Student: The target is a hemerythrin domain-containing protein from Streptomyces europaeiscabiei: MHHRLREALSVTRASLADGTPGKAATRELLPYCHGFCTALDGHHQGEDRPLFPAVAAAHPELRPVLRSLEQDHSMIAHLTRGLRAAVDRAAPPEELDRHLEGIAAITENHFRYEERQLLTVLEPK

The starting design is a 64-residue minibinder: SRREREQAPRVAKMLVKSFVRRAAAMGDLDPRVANEFLRMIDRARNVREVAEVSRAWRRYLDAQ

Modelled complex:
Amino acid sequence: MHHRLREALSVTRASLADGTPGKAATRELLPYCHGFCTALDGHHQGEDRPLFPAVAAAHPELRPVLRSLEQDHSMIAHLTRGLRAAVDRAAPPEELDRHLEGIAAITENHFRYEERQLLTVLEPK
Amino acid sequence: SRREREQAPRVAKMLVKSFVRRAAAMGDLDPRVANEFLRMIDRARNVREVAEVSRAWRRYLDAQ
């Protein structure tokens, strides 16, 4: 389920949108970006191991879907490393925004695909 | 790093192309429309432009 990740991204992007001088959002932007990267990476790591192997064992027909998702996770991790590196450099808000906009737009499509393919298997009916 | 920044558009393109191709394979997207999105992705110069294409095809799917 991706609700918490969508919320974390929404909060982080909201803090960036308030990044004009004099707003509290700028004091929180770096920790929010760091927290989002950690949450997204941790979510995918937990899916890749141990969740997806267990799903593959119970539903062998889903193995191609799970391989596609794992490939997505590897590529998304590359994008989050870019944001993480920008956070570590205390990059200006406009650079952080470029990373977040890219990640947000791209990960939403990944979440929609995963939910369509796996929601009935992973979540209560 | 410079190398990481140069690779980010490529990685973003690979991801969004895979999303478009999966949608076409599942029958959600007319193959001609899918090819138009793939060409738009190829023309994108940076991650922001890839993200714009990603949002555009999401809107297309949501509107059908």
């Amino acid at each position: 389920m991706h609700h918490r990740l969508r919320e974390a991204l929404s909060v982080t992007r909201a803090s960036l949108a308030d990044g004009t001088p004099g707003k509290a959002a700028t004091r929180e932007l770096l920790p929010y970006c760091h927290g989002f990267c950690t949450a997204l990476d941790g979510h995918h790591q937990g899916e890749d191991r141990p969740l997806f192997p267990a799903v593959a064992a119970a539903h062998p027909e889903l193995r191609p879907v799970l391989r596609s998702l794992e490939q997505d996770h590897s590529m998304i991790a590359h994008l989050t490393r870019g944001l993480r590196a920008a956070v570590d450099r205390a990059a200006p808000p406009e650079e952080l925004d470029r990373h977040l906009e890219g990640i947000a737009a791209i990960t939403e499509n990944h979440f929609r695909y995963e939910e369509r393919q796996l929601l009935t298997v992973l979540e209560p009916k | 790093s410079r190398r990481e920044r140069e690779q980010a558009p490529r990685v973003a393109k690979m991801l969004v192309k895979s999303f478009v191709r999966r949608a076409a394979a599942m029958g959600d997207l007319d193959p001609r429309v899918a090819n138009e999105f793939l060409r738009m992705i190829d023309r994108a110069r940076n991650v922001r432009e890839v993200a714009e294409v990603s949002r555009a095809w999401r809107r297309y799917l949501d509107a059908q």

Where do they meet?

Tutor: On a helical face of the target. From binder helix 1, V11, M14, L15, V16 and F19 cover a largely hydrophobic patch around target M75, I76, L79 and I106. From helix 3, S54, W57 and R58 meet target N109. Salt bridges join binder R22, D28, R55 and D62 to target D72, R116, E101 and R112, respectively. All structures, and all verdicts on binding, are computed rather than measured. Each round mutates the best design so far, called the template.

Student: I'm tempted to skip A8S with M26F. Would I miss a better binder?

Tutor: Yes, predicted binding improves, and both enter the template. In helix 1, A8 grazes target H78 and L79, while serine has no lasting contact. F26 only brushes target Y113, where methionine packed. Elsewhere, binder Q7 and R58 gain packing against target H99 and N109, respectively. The benefit may be indirect, and neither mutation can claim it alone.

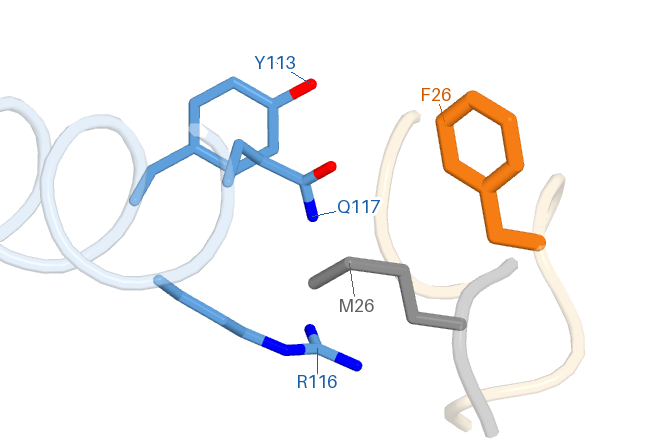
M26F beside target Y113, R116 and Q117, with the old side chain gray, the new one orange and target residues blue. Only one of the repeated predictions is pictured each time, with dashes for its possible hydrogen bonds; the text counts only contacts that most of the models share.

Student: Tell me if V11T compromises binding.

Tutor: No, predicted binding is about the same, so the template stays. Threonine, similar in shape to valine, keeps this helix 1 position against target M75, H78 and L79 and adds a hydrogen bond to H78. That bond may only repay the cost of burying a hydroxyl.

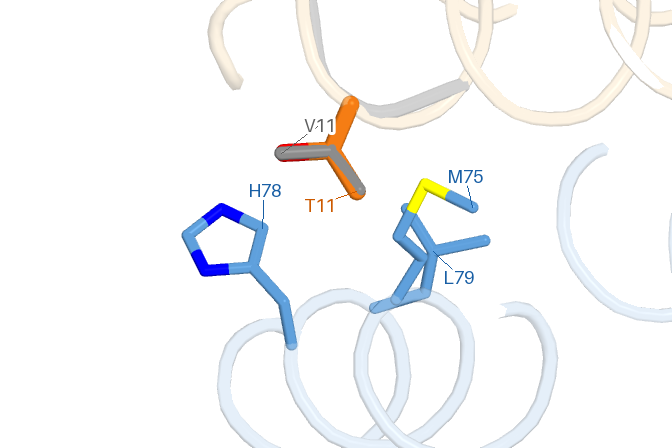
V11T with target M75, H78 and L79.

Student: Is the version with V16R and A51M a better binder than the template?

Tutor: No, it is predicted to be far poorer. In the template, V16 in helix 1 rests on target I106, and A51 in helix 3 skims target E101, G102 and A105. The mutant cannot be placed reliably, so buried charge and crowding are only possible explanations.

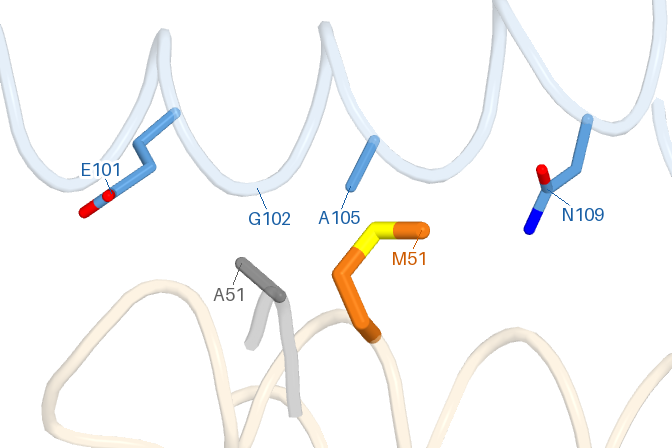
A51M with target E101, G102, A105 and N109.

Student: Is the binder worse after W57F?

Tutor: No, it is predicted to bind better, and F57 joins the template. Tryptophan in helix 3 hardly reaches target N109, whereas phenylalanine settles against it, and binder R55 gains packing with target E101. The smaller ring may let the helix sit more snugly.

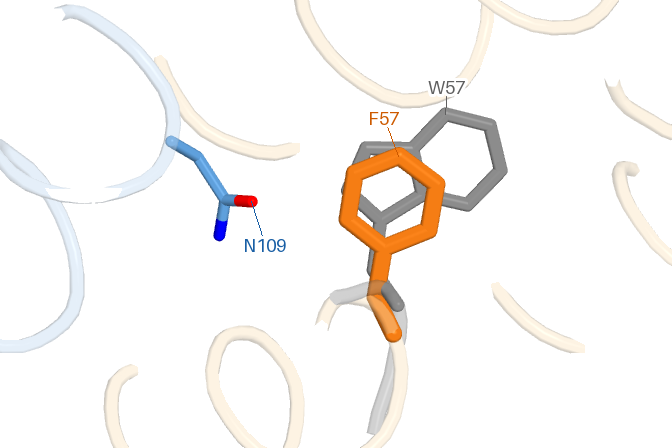
W57F beside target N109.

Student: Would dropping F57H mean missing an improvement?

Tutor: No, drop it; computed binding falls steeply. Histidine only grazes target N109, and packing is lost between binder V16 and target I106, and between binder R58 and N109. Since both tryptophan and phenylalanine fare better, the position seems to prefer a more hydrophobic ring.

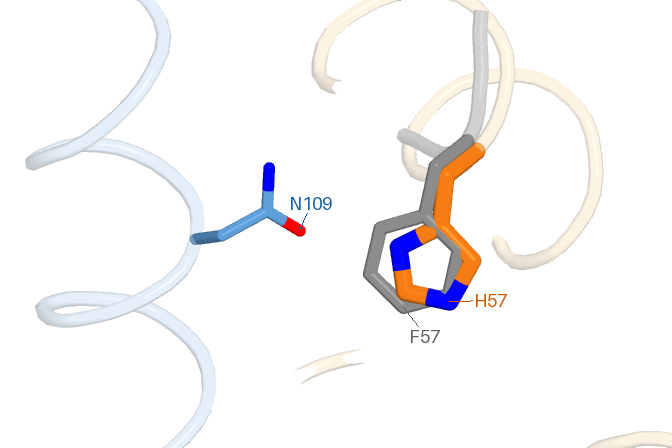
F57H beside target N109.

Student: Does Q7R compromise binding?

Tutor: Yes, predicted binding weakens. Q7 in helix 1 lies against target H99 and hydrogen-bonds to it. Arginine finds no stable partner, and binder L15 loses target I76. The shorter, neutral amide may simply fit this spot better.

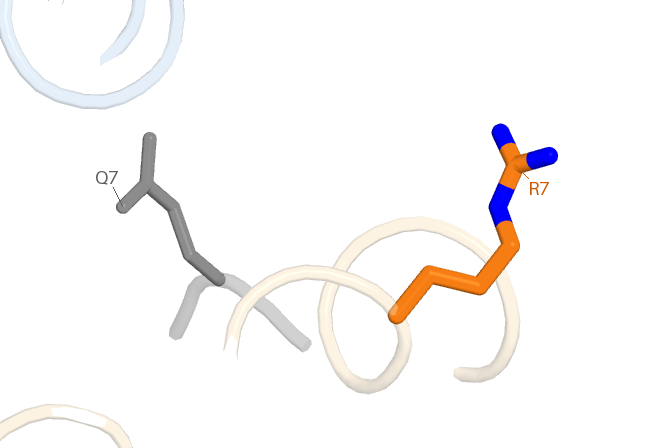
Q7R, with the old binder laid onto the new pose and no target residue close enough to draw.

Student: Does R2Q with F19S make a better binder?

Tutor: No, a poorer one in the model. Both are in helix 1, where position 2 has no lasting target contact either way. F19 spans target I106, N109 and H110, but serine reaches only N109. Binder V16 also loses target I106, although binder R22 gains a hydrogen bond to target S68. Losing the ring is the likelier cause, but the pair cannot prove it.

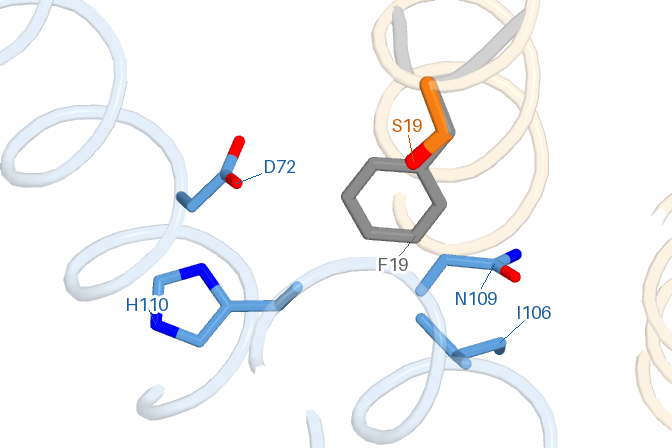
F19S with target D72, I106, N109 and H110.

Student: Is binding worse after L29M and M40Q?

Tutor: No, it is predicted to be better, and both are carried forward. Binder position 29 is in a loop and 40 is in helix 2. Neither holds a target contact before or after, so the contacts don't explain the gain.

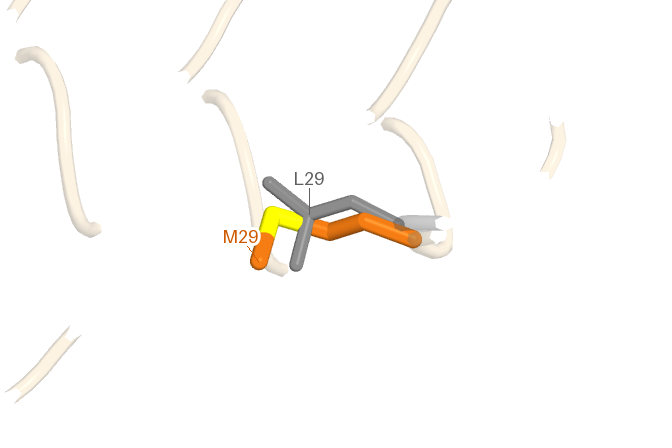
L29M, with no target residue close enough to draw.

Student: If I set aside D28W with S54I, do I miss a better binder?

Tutor: No, expected binding is about level, and the template stands. In the loop, W28 trades the salt bridge to target R116 for packing across Y113, R116 and Q117. In helix 3, I54 gives up hydrogen bonds to target A105 and N109 and lies against those residues and I106. Binder M14, L15 and R58 lose some packing. Gains and losses may cancel.

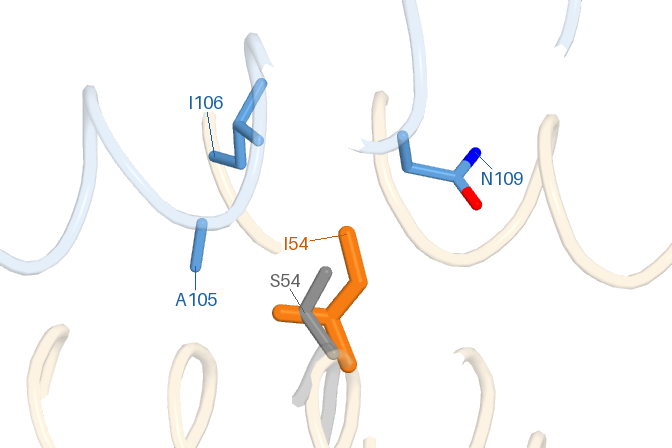
S54I with target A105, I106 and N109.

Student: Tell me whether R58L with D62W harms binding.

Tutor: Yes, severely, by the prediction. In helix 3, L58 touches target E108 and N109 but lacks arginine's hydrogen bond to N109. W62 leans on target R112 where aspartate formed a salt bridge. Removing the like-charge pairing of binder R58 and target R112 apparently cannot make up for those polar losses.

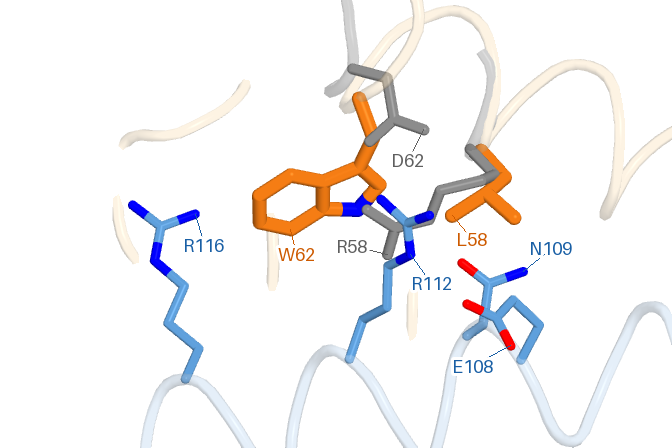
R58L and D62W with target E108, N109, R112 and R116.

Student: Is the F19S and D28Y version better than the template?

Tutor: No, it is modelled as far poorer. S19 again keeps only target N109, and Y28 replaces the salt bridge to target R116 with packing. Binder A51 and S54 lose contacts too. New hydrogen bonds appear elsewhere, but seem a poor substitute for the ring and the charge pair.

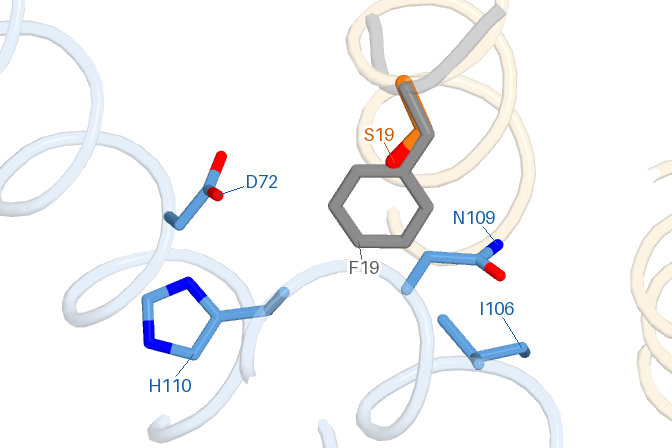
F19S with target D72, I106, N109 and H110.

Student: Is the binder worse with F19Y and F26M?

Tutor: No, it is predicted to bind about equally, so the template is unchanged. Y19 preserves the contacts with target I106, N109 and H110, suggesting that either ring serves. F26, which now rests on target R116 and Q117, reverts to a methionine against Y113 and R116. Binder L15 loses target I76 without evident cost.

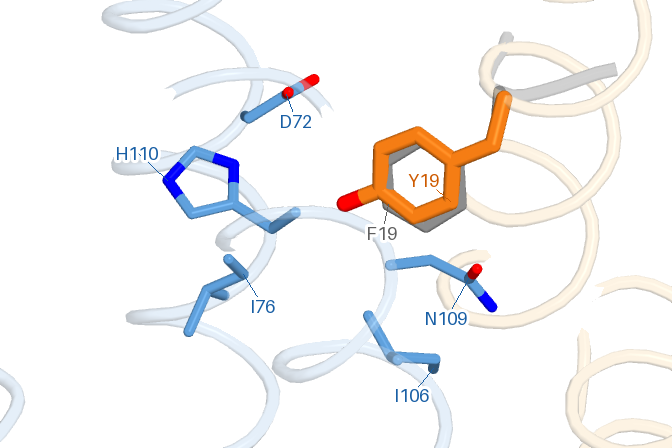
F19Y with target D72, I76, I106, N109 and H110.

Student: I'm inclined to drop Q7H with S54V. Would I be losing a better design?

Tutor: No, predicted binding declines sharply. H7 loses glutamine's hold on target H99. V54 still touches target A105 but loses serine's hydrogen bonds to that residue's backbone and to N109. Either could matter, though isoleucine at 54 is tolerated alongside D28W, so serine isn't always required.

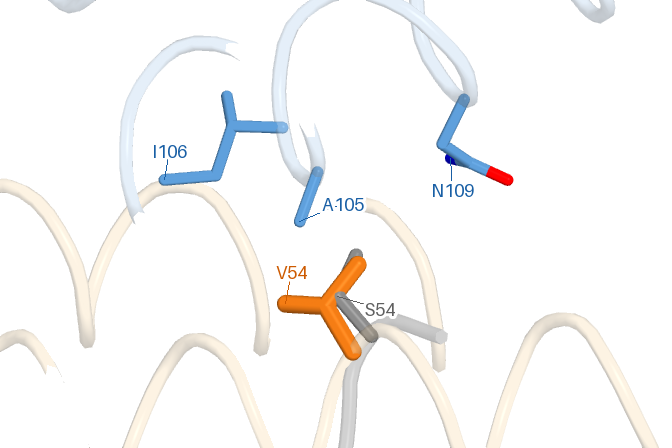
S54V with target A105, I106 and N109.

Student: Does P9V compromise binding?

Tutor: It doesn't; it strengthens predicted binding, and V9 enters the template. Neither residue has a lasting target contact. Proline lacks the backbone amide hydrogen used in helical hydrogen bonds, so replacing it may steady helix 1.

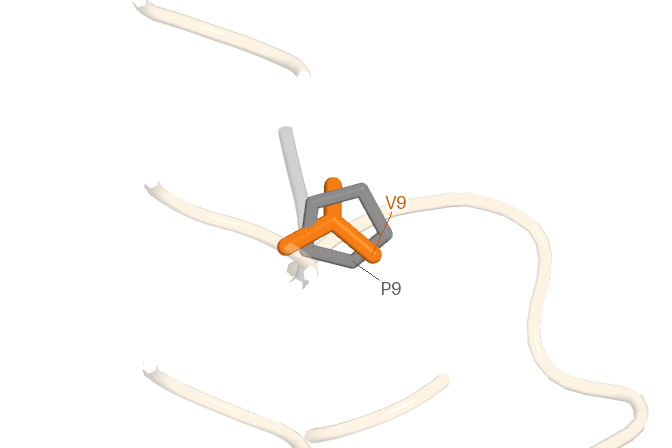
P9V, with no target residue close enough to draw.

Student: Do F19A and R22A together give a better binder?

Tutor: No, a far poorer one is predicted, in a different pose. A19 loses all the ring's contacts. A22 gives up the salt bridge to target D72 and packing with Y113, touching target H43 instead. Together, the original side chains probably help position helix 1.

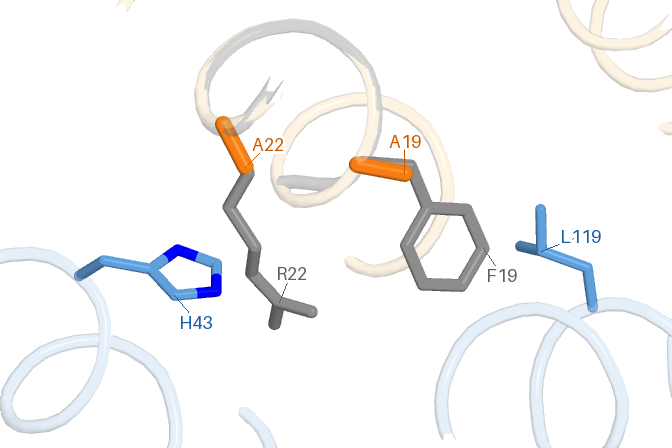
F19A and R22A with target H43 and L119, the old binder laid onto the new pose.

Student: Is binding worse after V16K and R58P?

Tutor: Yes, far worse by the prediction, and no trustworthy pose emerges. In the template, V16 meets target I106, and R58 meets target N109 and R112. Lysine could put charge into a hydrophobic contact, and proline could distort helix 3, but their effects can't be separated.

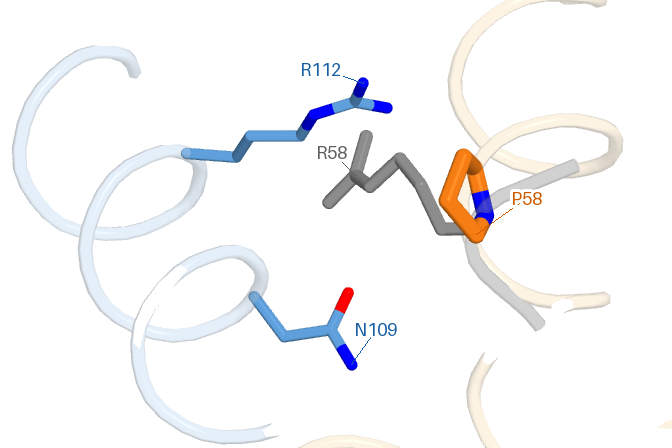
R58P with target N109 and R112.

Student: Would skipping F26Q with A51M cost me a better binder?

Tutor: No, computed binding drops greatly. Q26 contacts target Y113 and R116 rather than R116 and Q117. M51 meets target G102 and I106 instead of E101, while binder S54 loses its hold on target A105. Bulk at 51 may displace helix 3, which fits the earlier A51M pair, although that mutation never appears alone.

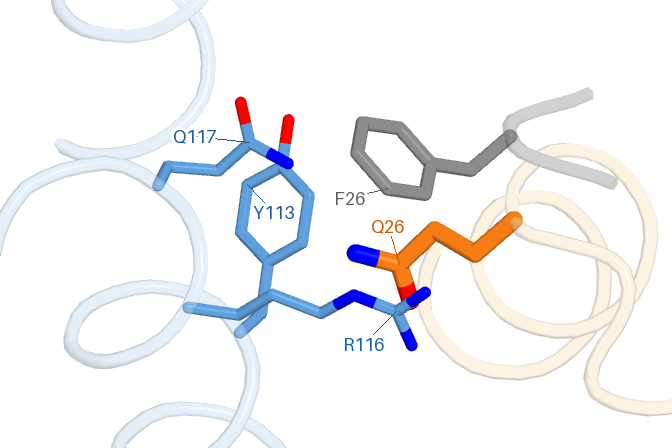
F26Q with target Y113, R116 and Q117.

Student: Tell me if D62L compromises binding.

Tutor: Yes, the predicted loss is large. Leucine cannot form the salt bridge to target R112 and finds no other stable contact. Along helix 3, binder A51, S54 and R58 also lose contacts, suggesting that this charge pair anchors the helix.

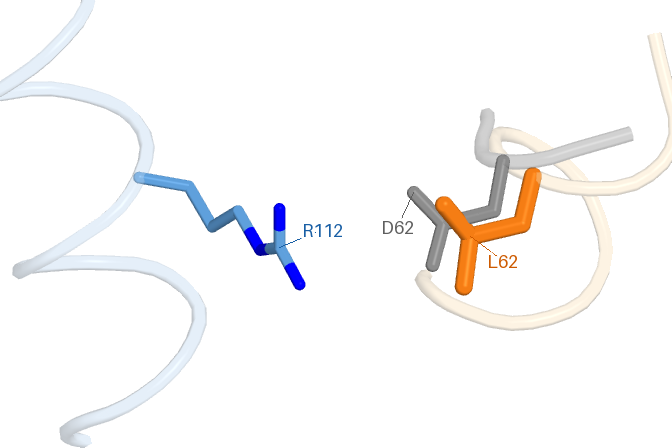
D62L beside target R112.

Student: Which design is best overall?

Tutor: The one carrying A8S, P9V, M26F, L29M, M40Q and W57F. It is predicted to bind far better than the start, with a confidently modelled interface: SRREREQSVRVAKMLVKSFVRRAAAFGDMDPRVANEFLRQIDRARNVREVAEVSRAFRRYLDAQ

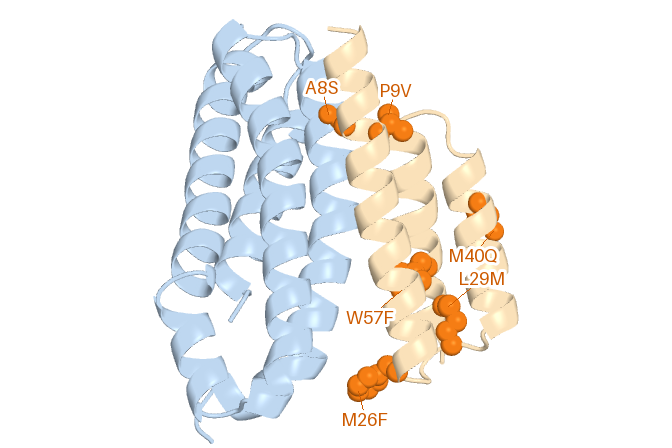
The final complex, with the target pale blue, the binder pale orange and side chains that differ from the start as orange spheres.

Student: So what does this target want from a binder?

Tutor: The predictions favor a hydrophobic face on helix 1, with V11, M14, L15 and V16 over target M75, I76, L79 and I106, though threonine is tolerated at 11. They favor an aromatic ring at binder position 19 against target I106, N109 and H110, and glutamine over arginine at binder position 7. On helix 3, they favor phenylalanine at 57, probably a small residue at 51, and aspartate at 62 to pair with target R112.

The best design also keeps hydrogen bonds from binder S54 and R58 to target N109, and salt bridges from R22 to target D72, D28 to target R116, and R48 and R55 to target E101. Positions away from the interface matter too, as P9V and the L29M and M40Q pair show.

The predictions argue most directly against histidine at 57 and leucine at 62. From paired mutations, they also warn against a small residue at 19, positive charge at 16, methionine at 51, and leucine or proline at 58.